The surface this binder covers on its target, a DUF2958 domain-containing protein from a Thermoanaerobaculia bacterium, runs from a helical patch of phenylalanines and leucines across to strands bearing aromatic rings. Loops add acidic side chains and exposed backbone.

The target sequence is: MNEPTATTPRHLEQLLPLLRRYVPATQLRFLWSLATDSEEAEAFANQLRELATTIDAMPLTYQGDRIARLHYFAPSADWWITELDAGDGTASHPRLEPQHQAFGLSRLFDDPELGYISLPELLRTPGVEIDLYWSPKSVEDLRARCAR

The starting design, a 73-residue minibinder, is: QEKSLVDQVVEILKPFSPDIAEEIREALKDTKDPKAILFTAVQRFRANGQFEDDPEKYQKALVSLRSLFDKAQ

Here is the predicted structure of the unmutated complex.
Amino acid sequence: MNEPTATTPRHLEQLLPLLRRYVPATQLRFLWSLATDSEEAEAFANQLRELATTIDAMPLTYQGDRIARLHYFAPSADWWITELDAGDGTASHPRLEPQHQAFGLSRLFDDPELGYISLPELLRTPGVEIDLYWSPKSVEDLRARCAR
Amino acid sequence: QEKSLVDQVVEILKPFSPDIAEEIREALKDTKDPKAILFTAVQRFRANGQFEDDPEKYQKALVSLRSLFDKAQ
Repeated sequence: MNEPTATTPRHLEQLLPLLRRYVPATQLRFLWSLATDSEEAEAFANQLRELATTIDAMPLTYQGDRIARLHYFAPSADWWITELDAGDGTASHPRLEPQHQAFGLSRLFDDPELGYISLPELLRTPGVEIDLYWSPKSVEDLRARCAR
Repeated sequence: QEKSLVDQVVEILKPFSPDIAEEIREALKDTKDPKAILFTAVQRFRANGQFEDDPEKYQKALVSLRSLFDKAQ
């Protein structure tokens, strides 16, 4: 099972370039071990495929509908992502360098703020994980829940 | 007499939210690997519990769950 064909499902190894850009490295290593070396390997492999599908389907910058479809959390912080920058895949402006960033709602202290989020900085945040069980919620819902 | 790992997870979470504890029990009913159980429990609890009105109870439950995870490592 070294290379996929047009009719063959994607193998986990083909997902790594994408997952490395969006999943914290420590979390990805742990998930990878579960997906390849546990009694629940098929279930975790499917979960990684679903995550990759969600990432691939994210609205690009300026195309979002203000629905957070990804969620990252750390012990005292949350990031709810509504849009991804097409930095590696866009040619919309030939003189702009691609950026690896997202757009969404950040709660680093008690007040959530909408804005751009550096994915490399997010992924290096101590204790950060991507939420594998996130159900999409609107920015308006999230602000209301944060206000209690 | 020794409680299963899933039972221990549920007992930690039940004082915080019986409903969340039962959701997590159902999600883990066929999971056997202890690392998978604890990883999934922590993830689901954080996904479901972060908007509860009692942050002190939430943090106590989260600390207890992570302690159980660390002991199982």

Every structure here, and every gain, loss or tie, is computed rather than measured. Each candidate is made from the template, meaning the best design so far.

Suppose we begin in the binder's third helix with R46M and A47I, where the arginine rests on the target's F73 and the alanine grazes its D131. Would the pair be worth keeping? No, predicted binding declines sharply. No reliable complex emerges, so there are no new contacts to inspect, and neither mutation can be singled out.

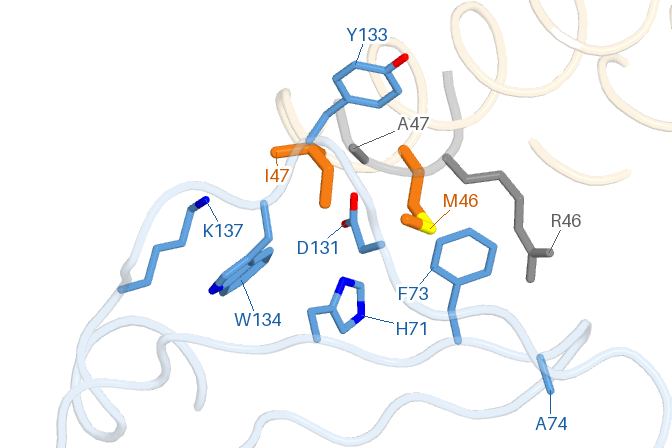
R46M and A47I are laid onto the earlier pose near the target's F73, D131 and Y133, with old side chains gray, new ones orange and target residues blue. These views use one predicted model apiece and draw its polar contacts as dashes; a bond that most other predictions lack is treated as absent in the text.

Does K35Y, replacing a lysine in the same helix that only brushes the target's F30 and L34, reduce affinity? Yes, the computed affinity falls a long way, and the binder has no dependable placement. Perhaps a bulky ring cannot fit where a flexible chain could bend aside.

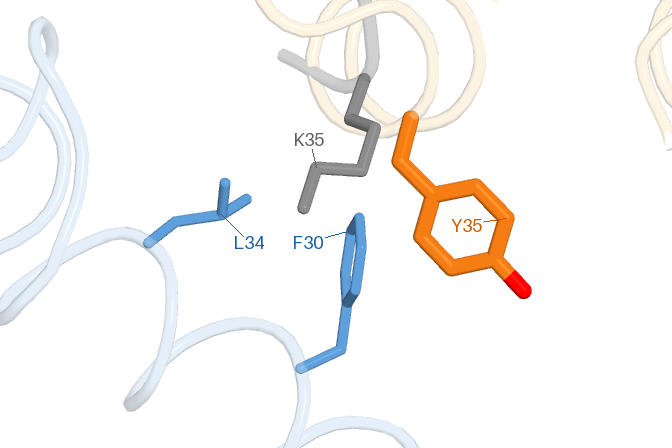
K35Y is shown beside the target's F30 and L34.

Also in this helix, A36 sits against the target's F44, and R46 against its F73. In what direction, if any, would A36L with R46K move binding? Steeply downward, the prediction says. The binder's position becomes uncertain. Leucine may crowd a space that suits alanine, but the lysine could also be responsible.

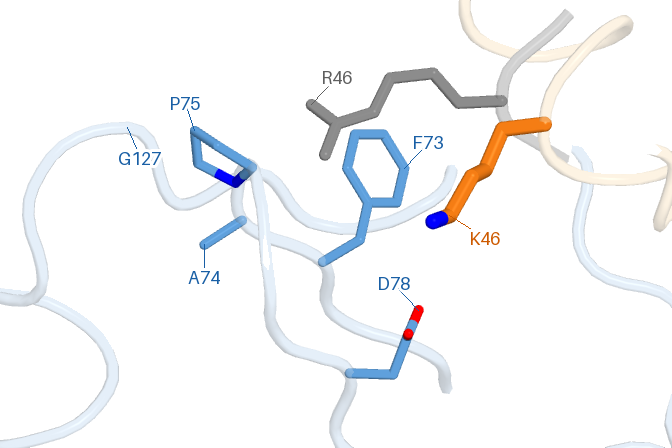
R46K is laid onto the earlier pose near the target's F73, A74 and P75.

Would T31M be worth keeping, given that this loop threonine lies against the target's E40? Yes, predicted binding improves. Methionine keeps that contact and also reaches the target's F44, while the binder's D33 settles against target S38. The longer, greasier chain probably helps by covering the aromatic ring. This candidate becomes the template.

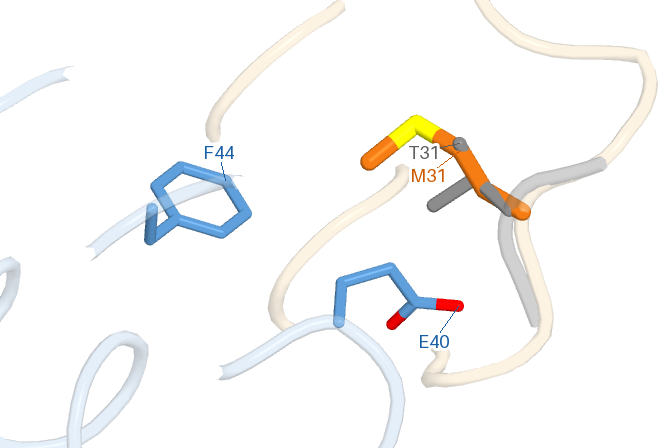
T31M is shown with the target's E40 and F44.

In the third helix, F39 nestles among the target's F30, L31, L34, F44 and L132. Does F39Y reduce affinity? No, modelled affinity increases. The ring stays against F30, L31 and L34, and the tyrosine forms hydrogen bonds with the target's Q27 and E129. Its hydroxyl seems to suit the polar rim of this oily patch. F39Y joins T31M in the template.

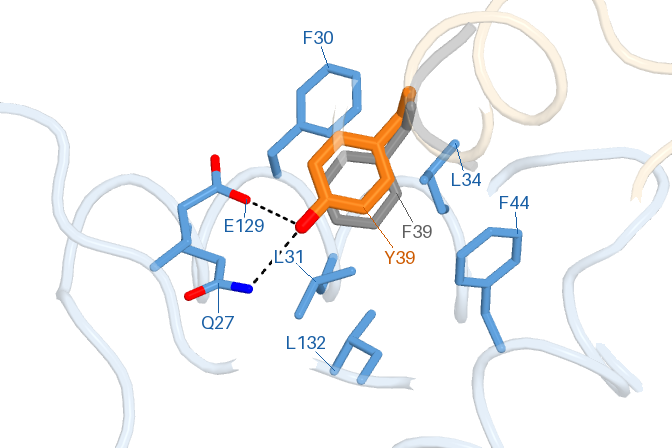
F39Y is shown among the target's Q27, F30, L31, L34 and E129.

Now take K32F with Y39K. The loop lysine leans on the target's E39 and bonds through its backbone to E40, while the tyrosine holds the patch and rim just described. Which way would binding move? Far downward, by prediction, with no trustworthy arrangement of the complex. Putting a charge in place of a ring among hydrophobic residues is a plausible cost, though K32F may contribute.

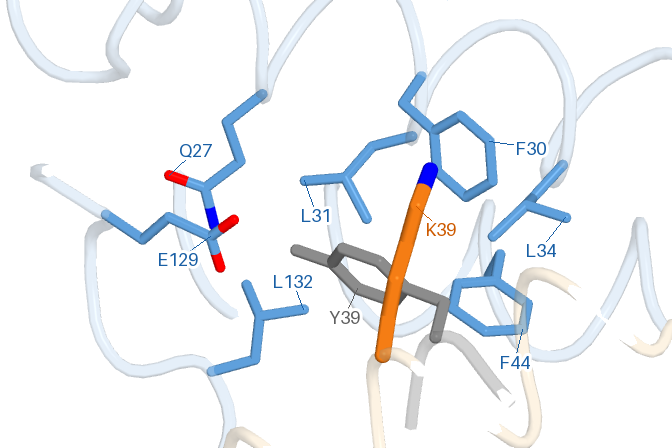
Y39K is laid onto the earlier pose among the target's Q27, F30, L31 and E129.

The binder's loop residue D33 touches target S38 and makes a backbone hydrogen bond to E40, despite their shared negative charge, while K35 skims target F30 and L34. Would D33L with K35A be worth adopting? No, computed binding declines. Leucine retains the backbone bond and lies against E40, alanine hardly reaches F30, and the binder's F69 loses its contact with F30. Any relief from charge repulsion is apparently outweighed.

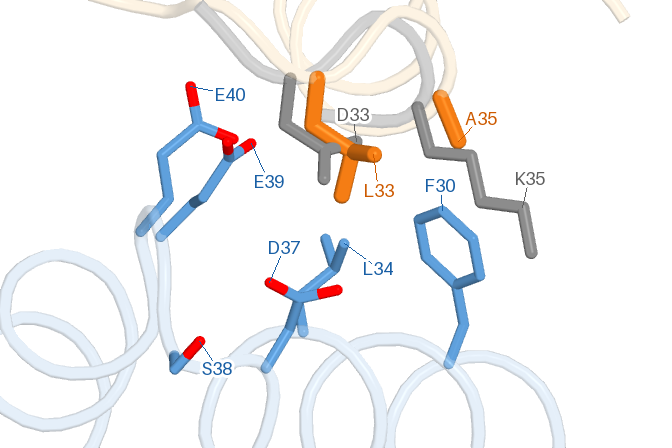
D33L and K35A are shown with the target's F30, L34, S38 and E40.

In the template, R46 rests on the target's F73 and forms a salt bridge with its E129. Does R46W reduce affinity? Yes, affinity is predicted to decrease. Tryptophan spreads over target F73, A74 and P75, and the binder's K35 and Q50 pick up target F30 and D78, respectively. However, the salt bridge goes, and the binder's T40 leaves target Y133. The extra packing seems unable to repay those losses.

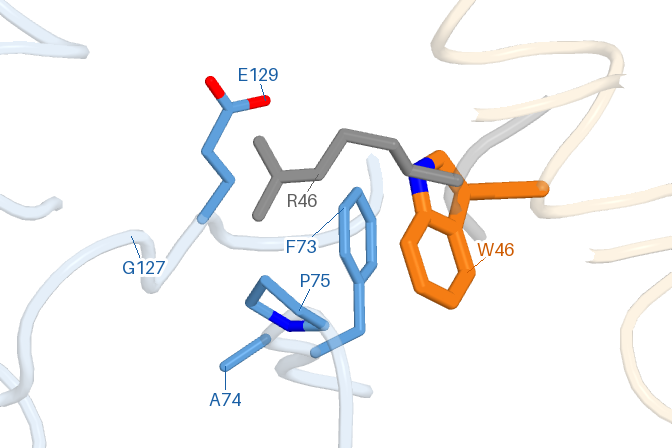
R46W is shown with the target's F73, A74, P75 and E129.

Q43, in the third helix, touches the target's F73 and L132 and hydrogen-bonds to E129 and the backbone of I130. The binder's loop residue Q50 only grazes target D78 and R107. Where would Q43W with Q50D move binding? Sharply downward, in the computation, and no clear docking remains. Tryptophan probably cannot reproduce the glutamine's bonds, though an aspartate near D78 could also hurt.

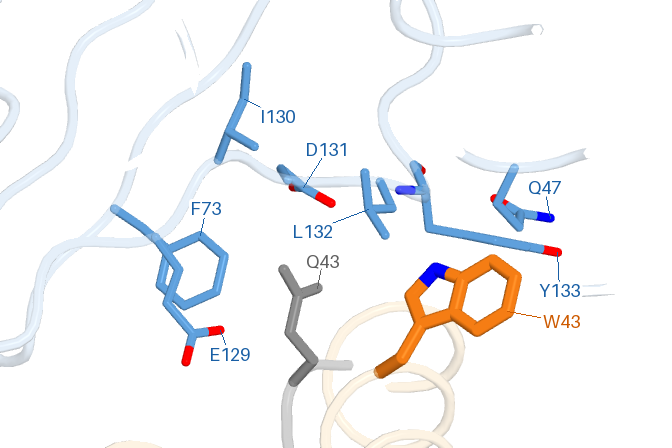
Q43W is shown with the target's F73, E129, I130 and L132.

Would Y39W with F69Y be worth keeping, when Y39 bonds to the target's Q27 and E129 from the oily patch, and F69, in the fourth helix, lies on target F30? No, expected binding declines greatly. Tryptophan contacts target F30, L31, F44 and L132 but makes neither hydrogen bond, and Y69 scarcely meets F30, although the binder's K35 now rests there. Both the missing bonds and the looser ring contact may matter.

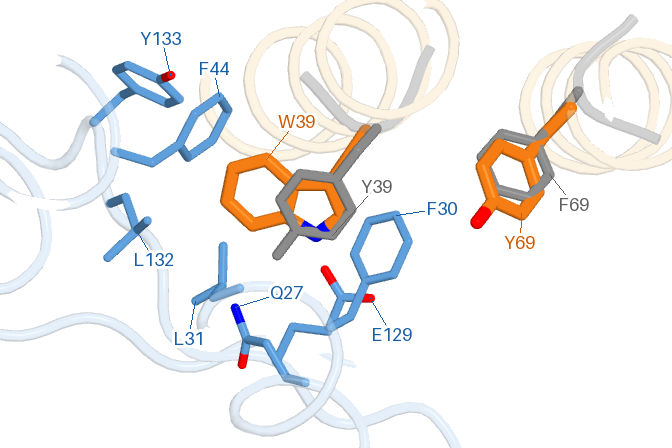
Y39W and F69Y are shown with the target's Q27, F30, F44 and E129.

Does R46I, removing the arginine that touches target F73 and pairs with E129, reduce affinity? No, predicted affinity seems steady, and the template is unchanged. Isoleucine still covers F73, while the binder's Q43 loses its bond to the target's I130 backbone. The salt bridge therefore looks dispensable, and tryptophan's earlier trouble may owe more to bulk or shape.

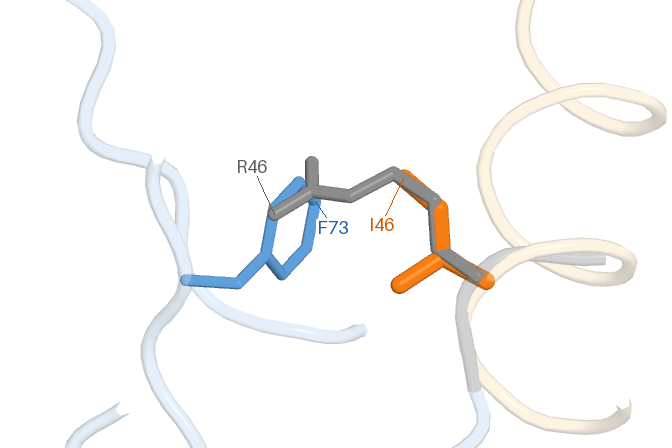
R46I is shown beside the target's F73, with the old binder laid onto the new pose.

Next comes Q43W with its helix neighbour R44F. The glutamine bonds to target E129 and the I130 backbone, and the arginine lies along target Y133. In what direction would binding go? A long way down, as modelled, leaving no credible complex. Both candidates containing Q43W fare badly, which casts suspicion on it, but neither tests it alone.

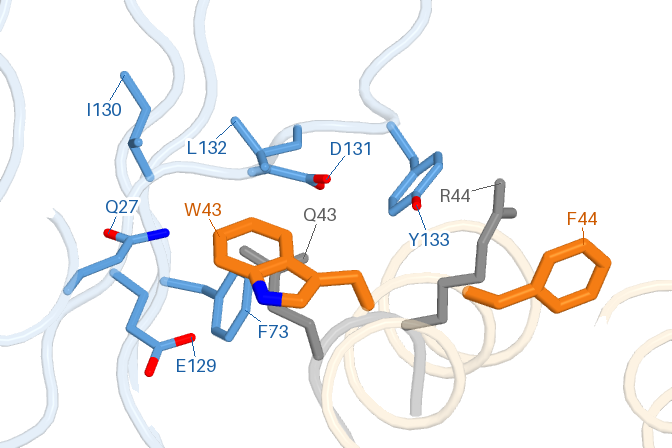
Q43W and R44F are shown with the target's E129, I130, L132 and Y133.

K35 and A47 make only glancing contacts, the first with target F30 and L34, the second with target D131. Would K35N with A47S be worth adopting? Yes, predicted binding improves. Asparagine remains at the fringe, while serine bonds to D131 and the backbone of target Y133, also resting against that residue. Elsewhere, the binder's Q50 bonds to target R107, and its D53 forms a salt bridge with target R148. These polar links plausibly help, though the mutations' shares are unknown. Both enter the template.

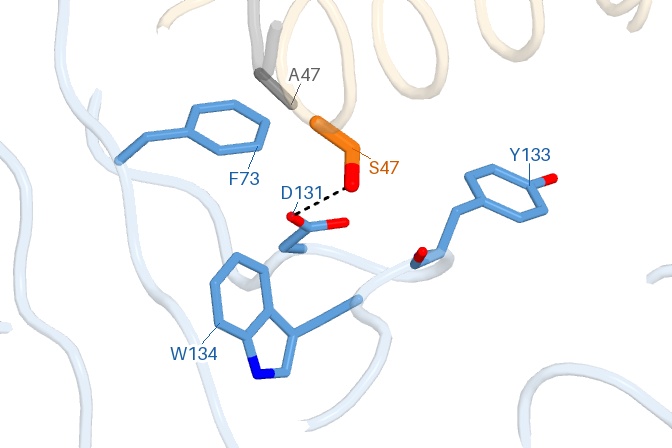
A47S is shown with the target's D131, Y133 and W134.

Y39 now touches target F30 and L31 and bonds to Q27 and E129, while R46 touches target F73 and bonds to the A74 backbone. Does Y39E with R46K reduce affinity? Yes, computed affinity drops heavily. Glutamate keeps only the F30 packing and brings its negative charge near E129. Lysine holds F73 and pairs with E129, but the binder's T40 and Q50 lose target Y133 and R107. Trading the ring for an acid is the likelier culprit, though it is not isolated.

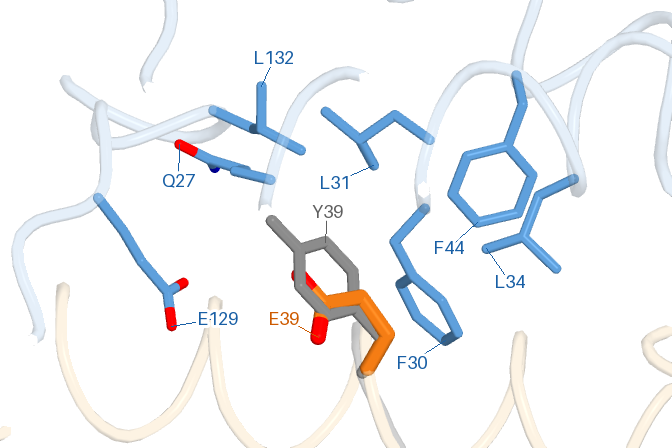
Y39E is shown among the target's Q27, F30, L31 and E129.

In what direction, if any, would Y58R move binding, given that this fourth-helix tyrosine has no lasting contact with the target? In neither; predicted binding stays put, as does the template. Arginine also finds no partner. The binder's T40 contact and S47 backbone bond with target Y133 disappear, along with Q50's bond to target R107, and the contacts do not explain why this costs so little.

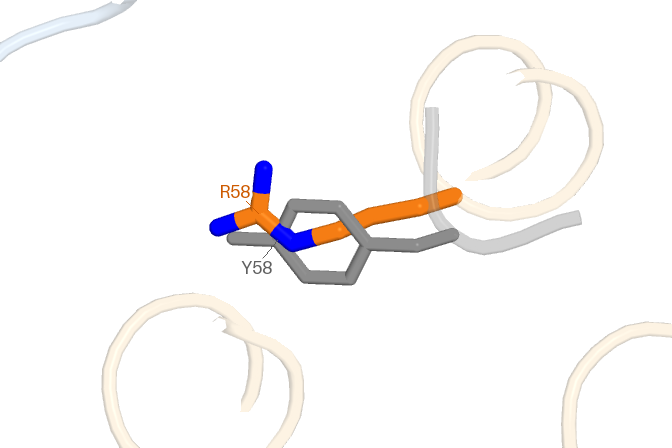
Y58R is shown with no target residue close enough to draw.

Would S47H with G49S be worth keeping, when S47 bonds to target D131 and the Y133 backbone, and G49, at the end of the third helix, has no regular partner? Yes, modelled binding improves, and both are kept. Histidine preserves those bonds and lies against target D131, Y133 and W134, while S49 stays out of contact. The binder's R46 exchanges its bond to target A74 for bonds to the F73 and G127 backbones and a salt bridge with E129. Its Y39 loses the E129 bond, and T40 leaves Y133. A ring that both bonds and packs may explain the gain, although replacing glycine could also steady the helix.

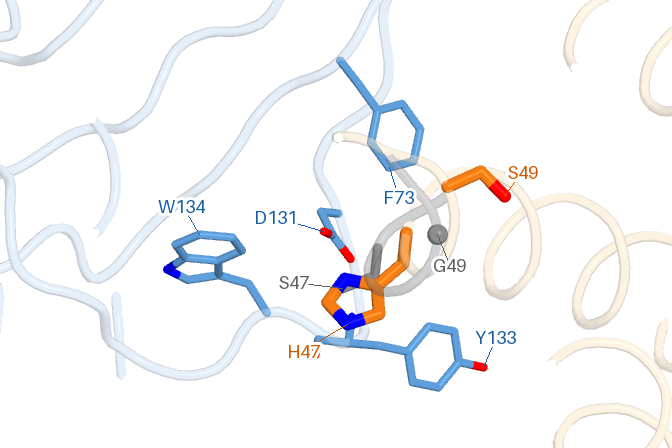
S47H and G49S are shown with the target's F73, D131, Y133 and W134.

This last candidate is the best overall, carrying T31M, K35N, F39Y, A47H and G49S, and it is predicted to bind far better than the start, with a confidently modelled interface. Its sequence is: QEKSLVDQVVEILKPFSPDIAEEIREALKDMKDPNAILYTAVQRFRHNSQFEDDPEKYQKALVSLRSLFDKAQ

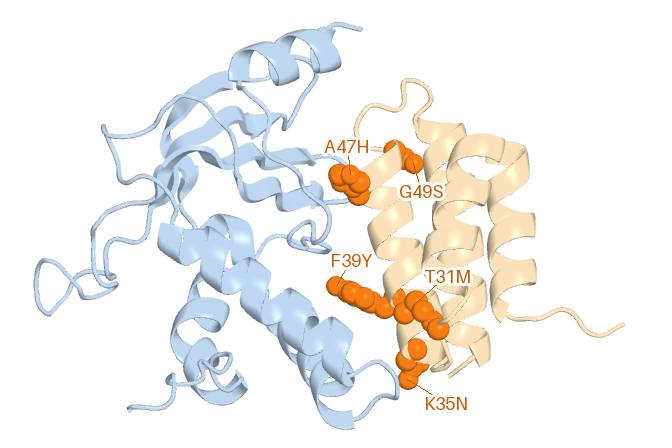
The whole final complex shows the target in pale blue and the binder in pale orange, with side chains that differ from the start as orange spheres.

So what does this target want from a binder? The predictions favor a third helix that combines hydrophobic packing with hydrogen bonds. The clearest preferences are tyrosine at binder position 39, covering target F30, L31 and L34 while bonding to Q27, and methionine at loop position 31, reaching target F44. Paired mutations suggest, less firmly, a small residue at 36, glutamine at 43 for target E129 and the nearby backbone, and histidine at 47 for target D131, Y133 and W134. Position 46 covers target F73 about equally well with arginine or isoleucine. At the edges, the binder's F51 lies on target W80 and its F69 on target F30, while the backbone at 32 and 33 holds target E40.

The predictions disfavor tyrosine at 35 and tryptophan at 46. With the caution that these came in pairs, they also argue against a charge at 39 and against tryptophan at 39 or 43.